Designing a nanobody against a helix-turn-helix protein from Eubacteriales

A lysine set one helical turn from an aspartate gives this site its most distinctive feature, a positive charge with a negative one beside it. The target is a helix-turn-helix protein from Eubacteriales, and the binder is a nanobody (VHH) of 122 residues.

Target sequence: MLGLKIKAYMDARGIKQTFLADKTNMGLTTINAILNGNRKIEANEYYDICKALDKPLDFFFQEEKQTHVR

Starting nanobody: QVQLAESGGGLVQAGGSLRLSCAASGRISRALAMGWFRQAPGKERDFVAGINIIFDETYYADSVKGRFTITRDNYKNTLYLQMDSLKPEDTAVYYCKGIWLREDDGGSYDVWGQGTLVTVSS

Backbone model:
Amino acid sequence: MLGLKIKAYMDARGIKQTFLADKTNMGLTTINAILNGNRKIEANEYYDICKALDKPLDFFFQEEKQTHVR
Amino acid sequence: QVQLAESGGGLVQAGGSLRLSCAASGRISRALAMGWFRQAPGKERDFVAGINIIFDETYYADSVKGRFTITRDNYKNTLYLQMDSLKPEDTAVYYCKGIWLREDDGGSYDVWGQGTLVTVSS
Repeated sequence: MLGLKIKAYMDARGIKQTFLADKTNMGLTTINAILNGNRKIEANEYYDICKALDKPLDFFFQEEKQTHVR
Repeated sequence: QVQLAESGGGLVQAGGSLRLSCAASGRISRALAMGWFRQAPGKERDFVAGINIIFDETYYADSVKGRFTITRDNYKNTLYLQMDSLKPEDTAVYYCKGIWLREDDGGSYDVWGQGTLVTVSS
């Protein structure tokens, strides 16, 4: 759920998953699994992802304009 | 599974304009994100423009800001790319992409169109 919001943001901005893997020092397989909703995101991972994307922690919790990912 | 089809590519002189269309077989209002990418000969596929449908936010690559405009028509289920002030370096195959929810497990799937060729002559 949260991973899908991050994936949608990255795709809409053209941010590659390899960029996120490099910036967070997480494996690409782990990043892919988180973003596709196949794995839970841990609090420390979420923090590192937000830092890598230069977004505040509450960015991905803002009100949705379309109700897709709940 | 939603399918995407691009149209509107062609040959145009530098400084000209083209509008690309991407027709979806499903509801684009239900997409998570949609966008345009392009691939020039011998290069990787590069981001051009995108819409975050969830948060209704639009983004552009620096190389196209101010010249290209991404829009959508939810009634026609069509994504558009208006390309103005075209340059020879915009020559590429343009691809439409979308992300939708998978019904069975709550994940997502990516869809790409077949591509449409844009050639900008000097």

Residues are numbered sequentially along each chain, not by an antibody convention. All structures and binding effects described here are computed, and none is an experimental measurement.

In the starting model, the nanobody lies across the target's first helix, which carries that pair, Lys7 and Asp11, along with Leu4, Ala8 and Ala12. CDR3 meets the charged pair, while CDR2 reaches the target's polar C-terminal tail. Substitutions are always in the nanobody, and each design is built from and compared with the best one so far, called the template.

(1) Where Phe55→Tyr and Ser108→Ala are made together, predicted affinity climbs. In CDR3, Ala108 gives up the serine's hydrogen bond to target Lys7, rests against that lysine instead, and forms a backbone hydrogen bond with target Asn36. In CDR2, Phe55 lies along target Phe60 and Gln62 to Glu64, whereas Tyr55 keeps only Glu63. Binder Asn52 also comes to touch target Ala8. A closer seating of CDR3 may explain the gain, but neither substitution is isolated. Both enter the template.

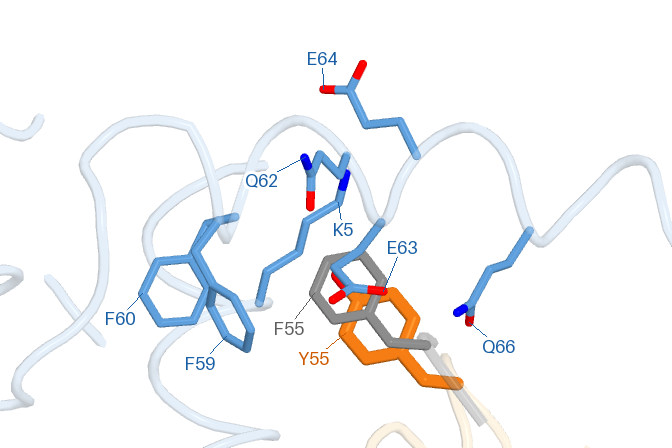
Phe55→Tyr near target Phe60, Gln62, Glu63 and Glu64, with the old side chain gray, the new one orange and the target's residues blue. Here and below, any dashes link polar atoms that lie close in one sampled model; a bond that most other predictions lack is treated as absent in the text.

(2) As long as Leu32→Lys and Tyr59→Arg are included, the binder is expected to fall far short of the template. No reliable bound structure emerges. In the template, Leu32 of CDR1 meets target Leu4, and Tyr59 of CDR2 covers target Ala12 and Arg13. Placing positive charges against a leucine and beside an arginine is plausibly costly, though the two effects cannot be separated.

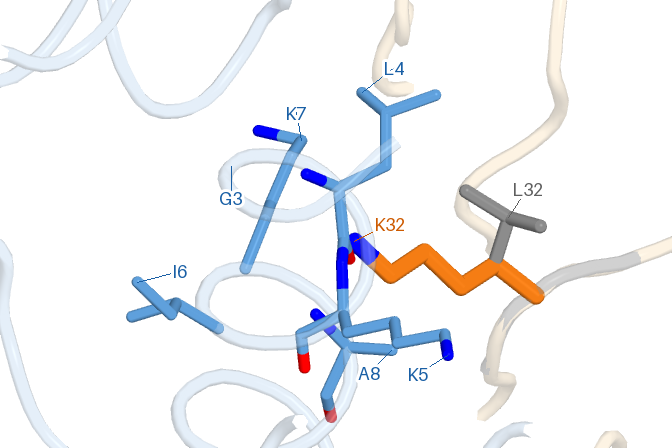
Leu32→Lys, overlaid on the template's pose, near target Leu4, Lys5 and Ala8.

(3) For binding to the target, Asn52→Ile is predicted to be detrimental. This CDR2 position extends its contact from target Ala8 to Tyr9 and Ala12, but binder Ile54 loses its contact with target Lys5. The branched side chain may nudge the loop out of place, so that covering more of the helix brings no net benefit.

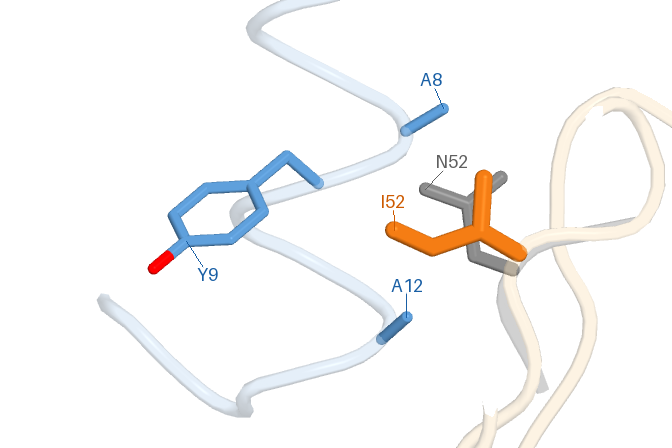
Asn52→Ile beside target Ala8, Tyr9 and Ala12.

(4) Next to the template, the Asp56→Gln variant is modelled as binding the target better. Asp56, in CDR2, has no persistent contact in the template. Glutamine lies along target Lys65, Gln66 and Thr67 and hydrogen-bonds to the backbone of the first two. Its longer, neutral amide can donate hydrogen bonds as aspartate cannot, which probably suits an exposed stretch of main chain. Elsewhere, binder Arg30 gains a salt bridge with target Glu64 and binder Ala108 reaches target Leu4, although binder Asp110 draws near the like-charged target Asp11. Gln56 is carried forward.

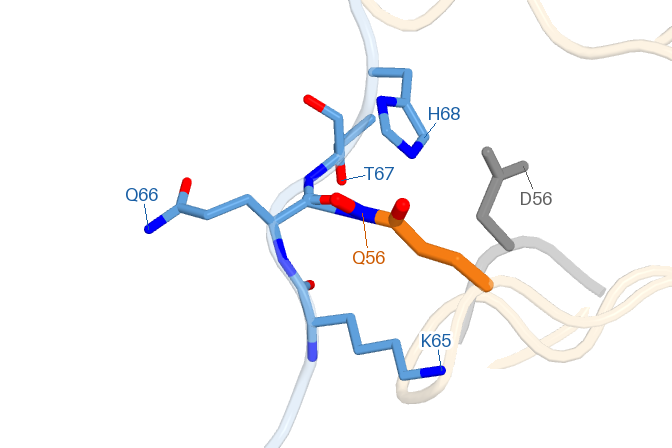
Asp56→Gln alongside target Lys65, Gln66 and Thr67.

(5) The Tyr55→Thr and Gly107→Leu variant is predicted to leave the nanobody far less able to bind, and its placement on the target is uncertain. In the current template, Tyr55 hydrogen-bonds to the backbone of target Phe60 and Gln62, while Gly107 of CDR3 skims target Leu4, Asn36 and Gly37. Threonine may be too short to keep those bonds, and leucine may crowd CDR3 or restrict its backbone. Either could be responsible.

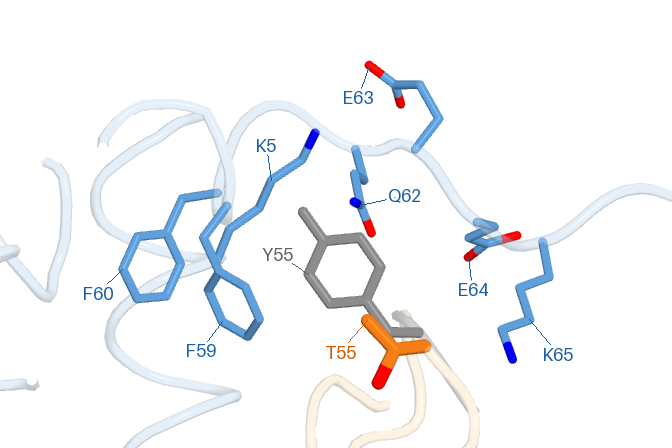
Tyr55→Thr near target Phe60, Gln62 and Glu64.

(6) If Leu32→Val and Gly107→Glu go ahead, the template is expected to remain by far the better binder. Again no dependable complex is obtained. Valine shortens the side chain that reaches target Leu4, and glutamate adds bulk and charge where glycine passes close to the target. Two large losses now involve Gly107, which suggests a need for glycine there, though each includes a second substitution.

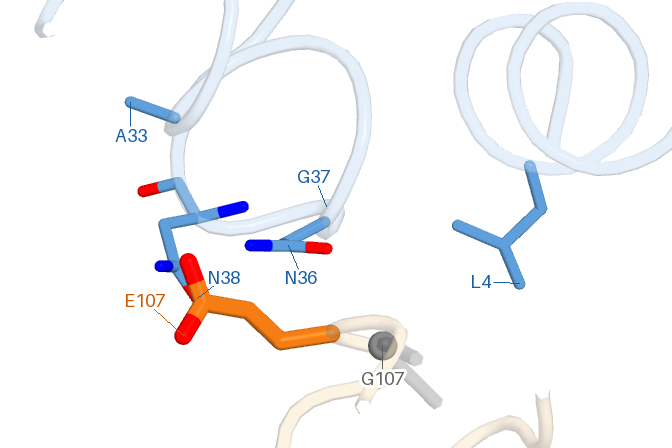
Gly107→Glu, overlaid on the template's pose, near target Leu4, Asn36 and Gly37.

(7) Where Tyr55→Ile is made, predicted affinity is roughly preserved. The tyrosine's hydrogen bonds and its contacts with target Gln62 and Glu64 disappear, leaving isoleucine only grazing target Lys65. Binder Gln56 also loses its bond to the backbone of target Gln66. These interactions evidently contribute little on balance, which makes Leu107 the stronger suspect in design 5. The template keeps Tyr55.

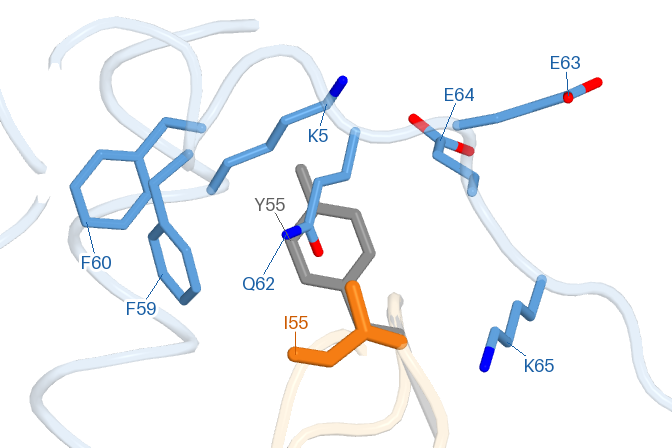
Tyr55→Ile near target Gln62, Glu64 and Lys65.

(8) With Asn52→Ile and Tyr55→Phe both included, the binder is expected to underperform the template by a wide margin. Ile52 again spreads from target Ala8 onto Tyr9 and Ala12. Phe55, lacking the hydroxyl, makes none of the tyrosine's hydrogen bonds and sits against target Lys5 and Gln62. The direction agrees with design 3, but the contacts do not explain the size of the loss.

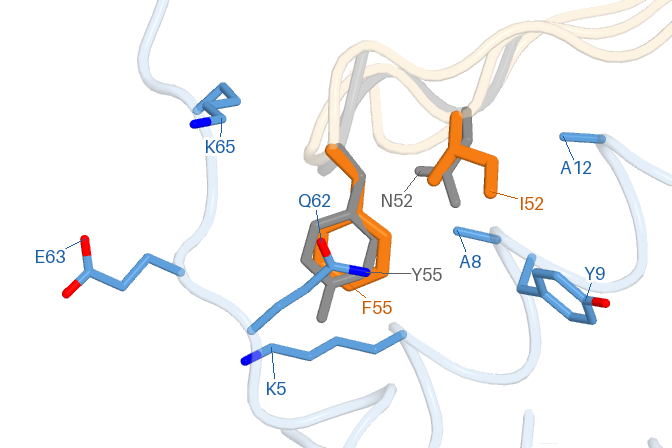
Tyr55→Phe and Asn52→Ile near target Lys5, Ala8, Tyr9, Ala12 and Gln62.

(9) For binding to the target, Tyr55→Phe alone is computed to be about neutral. The ring loses the hydrogen bonds to the target backbone, stays against Gln62 and Glu64, and adds Lys5. The hydroxyl thus appears dispensable, and the loss in design 8 points to Ile52, alone or in combination with Phe55. The template is unchanged.

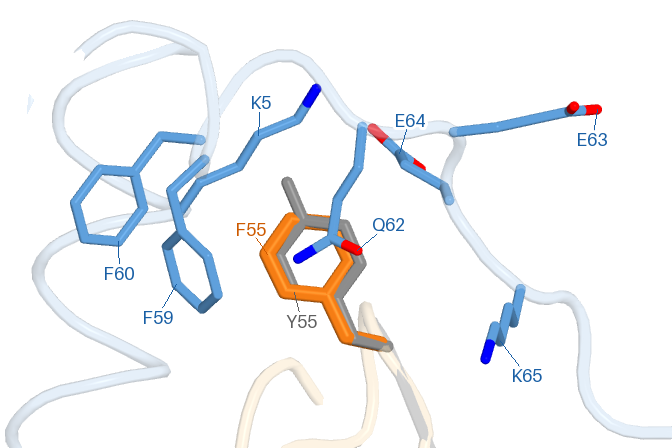
Tyr55→Phe near target Lys5, Gln62 and Glu64.

(10) Next to the template, the variant with Gly50→Glu and Gly106→Arg is predicted to bind far worse, and it docks differently. In the template, Gly50 of CDR2 lightly contacts target Ala12, and Gly106 of CDR3 does the same with Leu4. In the new pose, Glu50 lies against target Arg70 and hydrogen-bonds to its backbone, while Arg106 forms a backbone bond with target Gln62. The original arrangement probably cannot accommodate one or both of these large side chains.

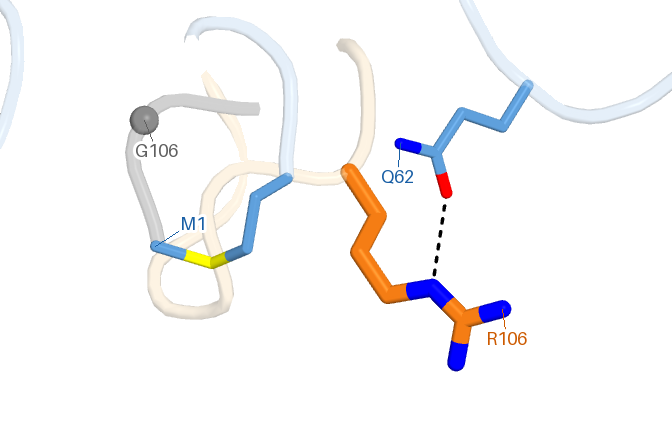
Gly106→Arg near target Met1 and Gln62, with the template overlaid on the variant's pose.

(11) The Gly50→Ile and Arg102→Thr variant is expected to be much less able to bind the target, and yields no trustworthy pose. Isoleucine adds bulk opposite target Ala12, while threonine removes the long CDR3 side chain that hydrogen-bonds to target Asn38. Crowding at position 50 would fit design 10 as well, but the lost bond may also matter.

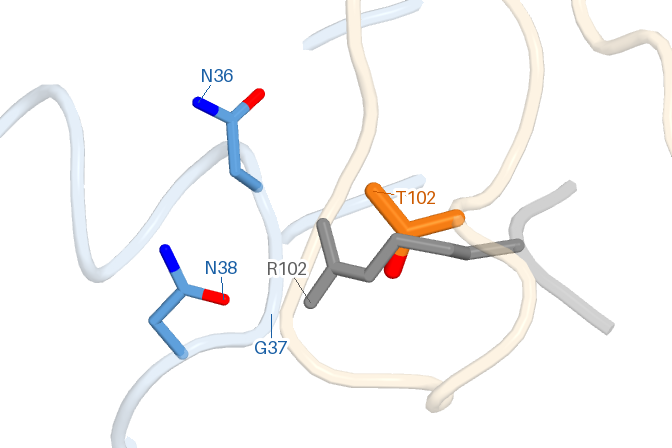
Arg102→Thr, overlaid on the template's pose, near target Asn36, Gly37 and Asn38.

(12) If Gln56→Asp and Ala108→Asp go ahead, the template is predicted to stay far ahead, with no well-defined complex for the variant. The first substitution undoes the gain of design 4. The second puts a carboxylate where alanine fits against target Leu4 and Lys7. Although that lysine offers an opposite charge, aspartate may be too large or too polar for the space.

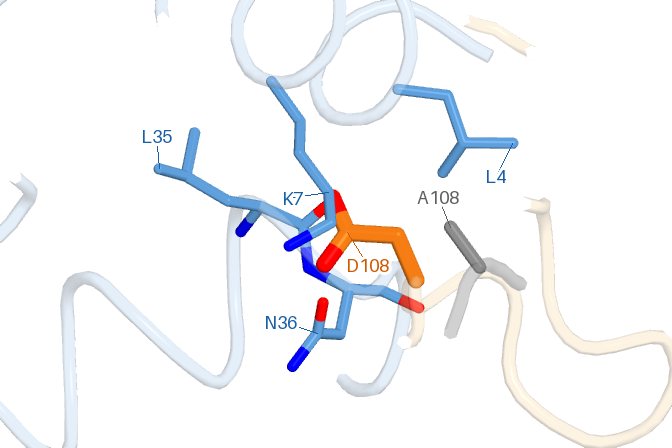
Ala108→Asp, overlaid on the template's pose, near target Leu4, Lys7 and Asn36.

(13) Where Ala108→His is made, predicted affinity drops steeply. Histidine still touches target Leu4 and Lys7 and hydrogen-bonds to Asn36, but the backbone-to-backbone bond with that residue is gone. Binder Lys97 now approaches the like-charged target Lys7, binder Asn52 leaves target Ala8, and binder Tyr55 loses its bond to target Gln62. The ring seems to wedge the interface out of position, implying that position 108 needs a small residue.

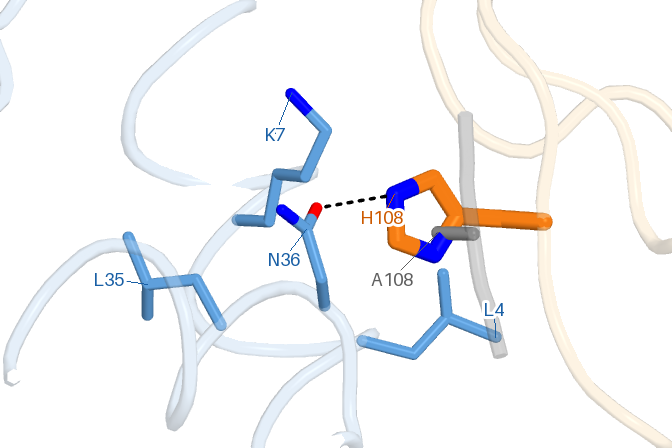
Ala108→His among target Leu4, Lys7, Leu35 and Asn36.

(14) As long as Gln56→Asp and Asp104→Ser are included, the binder is expected to underperform the template. Position 104, in CDR3, has no lasting target contact with either residue. Asp56 merely brushes target Lys65, and the salt bridge from binder Arg30 to target Glu64 disappears. CDR3 also shifts, with Leu101 replacing Ala108 against target Leu4. This largely mirrors design 4, so Asp56 is the likely cause, and the milder loss suggests that Asp108 added to the damage in design 12.

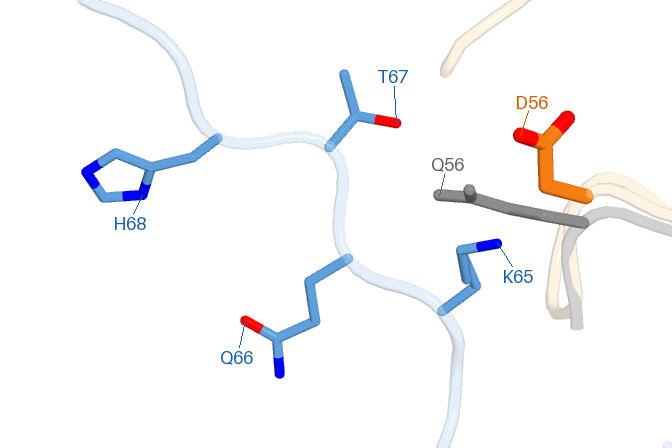
Gln56→Asp alongside target Lys65, Gln66 and Thr67.

(15) For binding to the target, the combination of Asn52→Asp and Tyr55→Ile is predicted to be beneficial. Asp52 touches target Ala8 as asparagine does, while Ile55 trades the tyrosine's hydrogen bonds for glancing contact with target Gln62, Glu63 and Lys65. Binder Tyr59 gains contact with target Tyr9, and binder Ala108 leaves target Leu4. Since Ile55 alone is neutral in design 7, the gain probably depends on Asp52, alone or with Ile55. Its negative charge may suit this lysine-bearing helix, but it forms no salt bridge and the contacts leave the reason open. Both substitutions enter the template.

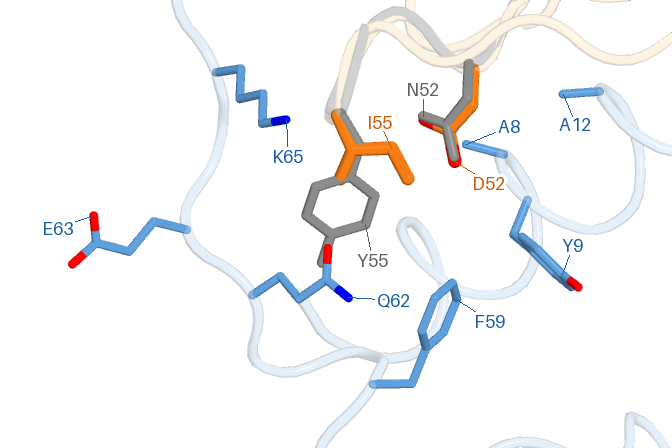
Tyr55→Ile and Asn52→Asp near target Ala8, Tyr9, Gln62, Glu63 and Lys65.

(16) Next to the template, the variant with Arg30→Asn and Gln56→Ile is modelled as binding worse. In CDR1, Asn30 cannot replace the arginine's salt bridge with target Glu64 and makes no sustained contact. Ile56 touches target Thr67 but loses the glutamine's hydrogen bonds to that residue and to the Lys65 backbone. Binder Tyr59 also parts from target Tyr9. Both substitutions remove polar links to the tail, so their shares of the loss are unknown.

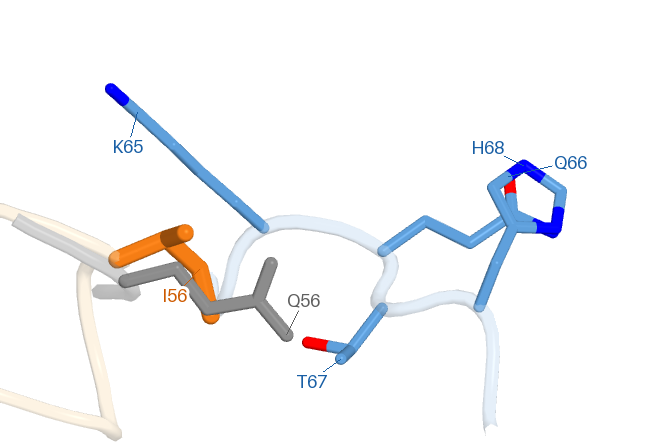
Gln56→Ile alongside target Lys65, Gln66 and Thr67.

(17) The Gly50→Asn variant is predicted to leave the nanobody far less able to bind, with no credible bound arrangement. This substitution isolates position 50, where glycine just meets target Ala12. Glutamate, isoleucine and asparagine differ greatly in chemistry, yet all accompany large losses, so a lack of room is the simplest inference.

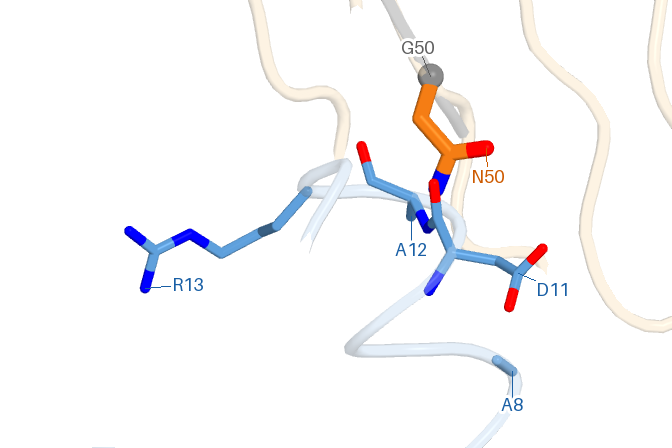
Gly50→Asn, overlaid on the template's pose, near target Ala8, Asp11, Ala12 and Arg13.

(18) If Leu32→Phe and Asp110→Glu go ahead, the template is expected to be much the better binder. Phe32 still meets target Leu4. In CDR3, Glu110 keeps both the salt bridge with target Lys7 and the proximity to target Asp11. Binder Ala108 regains target Leu4, while binder Tyr59 loses target Tyr9. Such similar contacts do not account for so large a loss, though either larger side chain could strain a close fit.

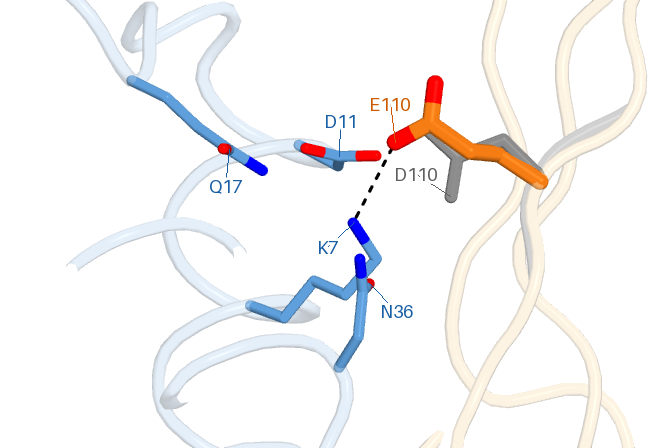
Asp110→Glu near target Lys7 and Asp11.

The best design overall is design 15, which differs from the starting nanobody by Asn52→Asp, Phe55→Ile, Asp56→Gln and Ser108→Ala. It is predicted to bind far better than the start, and its interface is modelled with confidence.

Final nanobody: QVQLAESGGGLVQAGGSLRLSCAASGRISRALAMGWFRQAPGKERDFVAGIDIIIQETYYADSVKGRFTITRDNYKNTLYLQMDSLKPEDTAVYYCKGIWLREDDGGAYDVWGQGTLVTVSS

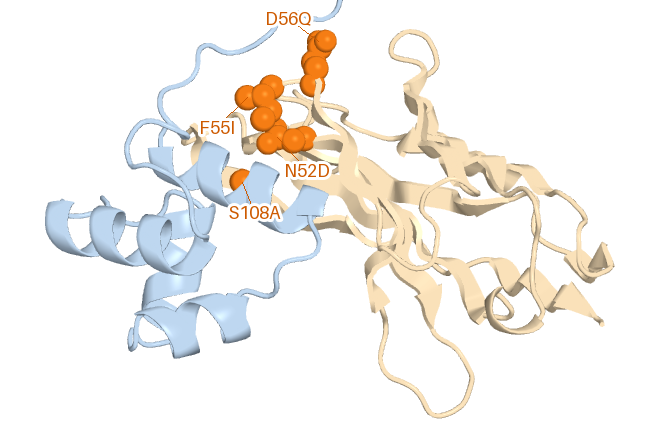
The whole final complex, with the target pale blue, the binder pale orange and the side chains that differ from the start as orange spheres.

On the target's first helix, the predictions favor a close fit with small residues at the tight spots: Gly50 opposite target Ala12, Ala108 against target Lys7 and the Asn36 backbone, and a compact polar residue, best seen with Asp52, at target Ala8. Binder Leu32, Ala33, Phe47, Ile54, Tyr59 and Ile99 supply the surrounding nonpolar contact. Charges pair binder Asp110 with target Lys7, Lys97 with target Asp11, and Glu44 with target Lys16, although none of these pairs is tested in isolation.

Along the target's tail, the predictions favor polar partners, above all Gln56, whose amide reaches Lys65 and Thr67. Binder Arg30 pairs with target Glu64, and the Ile54 backbone bonds to target Lys65. Position 55 is permissive, accepting tyrosine, phenylalanine or isoleucine.

The models argue against added bulk at binder positions 50 and 108, isoleucine at 52 and aspartate at 56. With less certainty, because the evidence comes from paired substitutions, they also favor leaving Leu32, Tyr59, Arg102, Gly106, Gly107 and Asp110 as they are.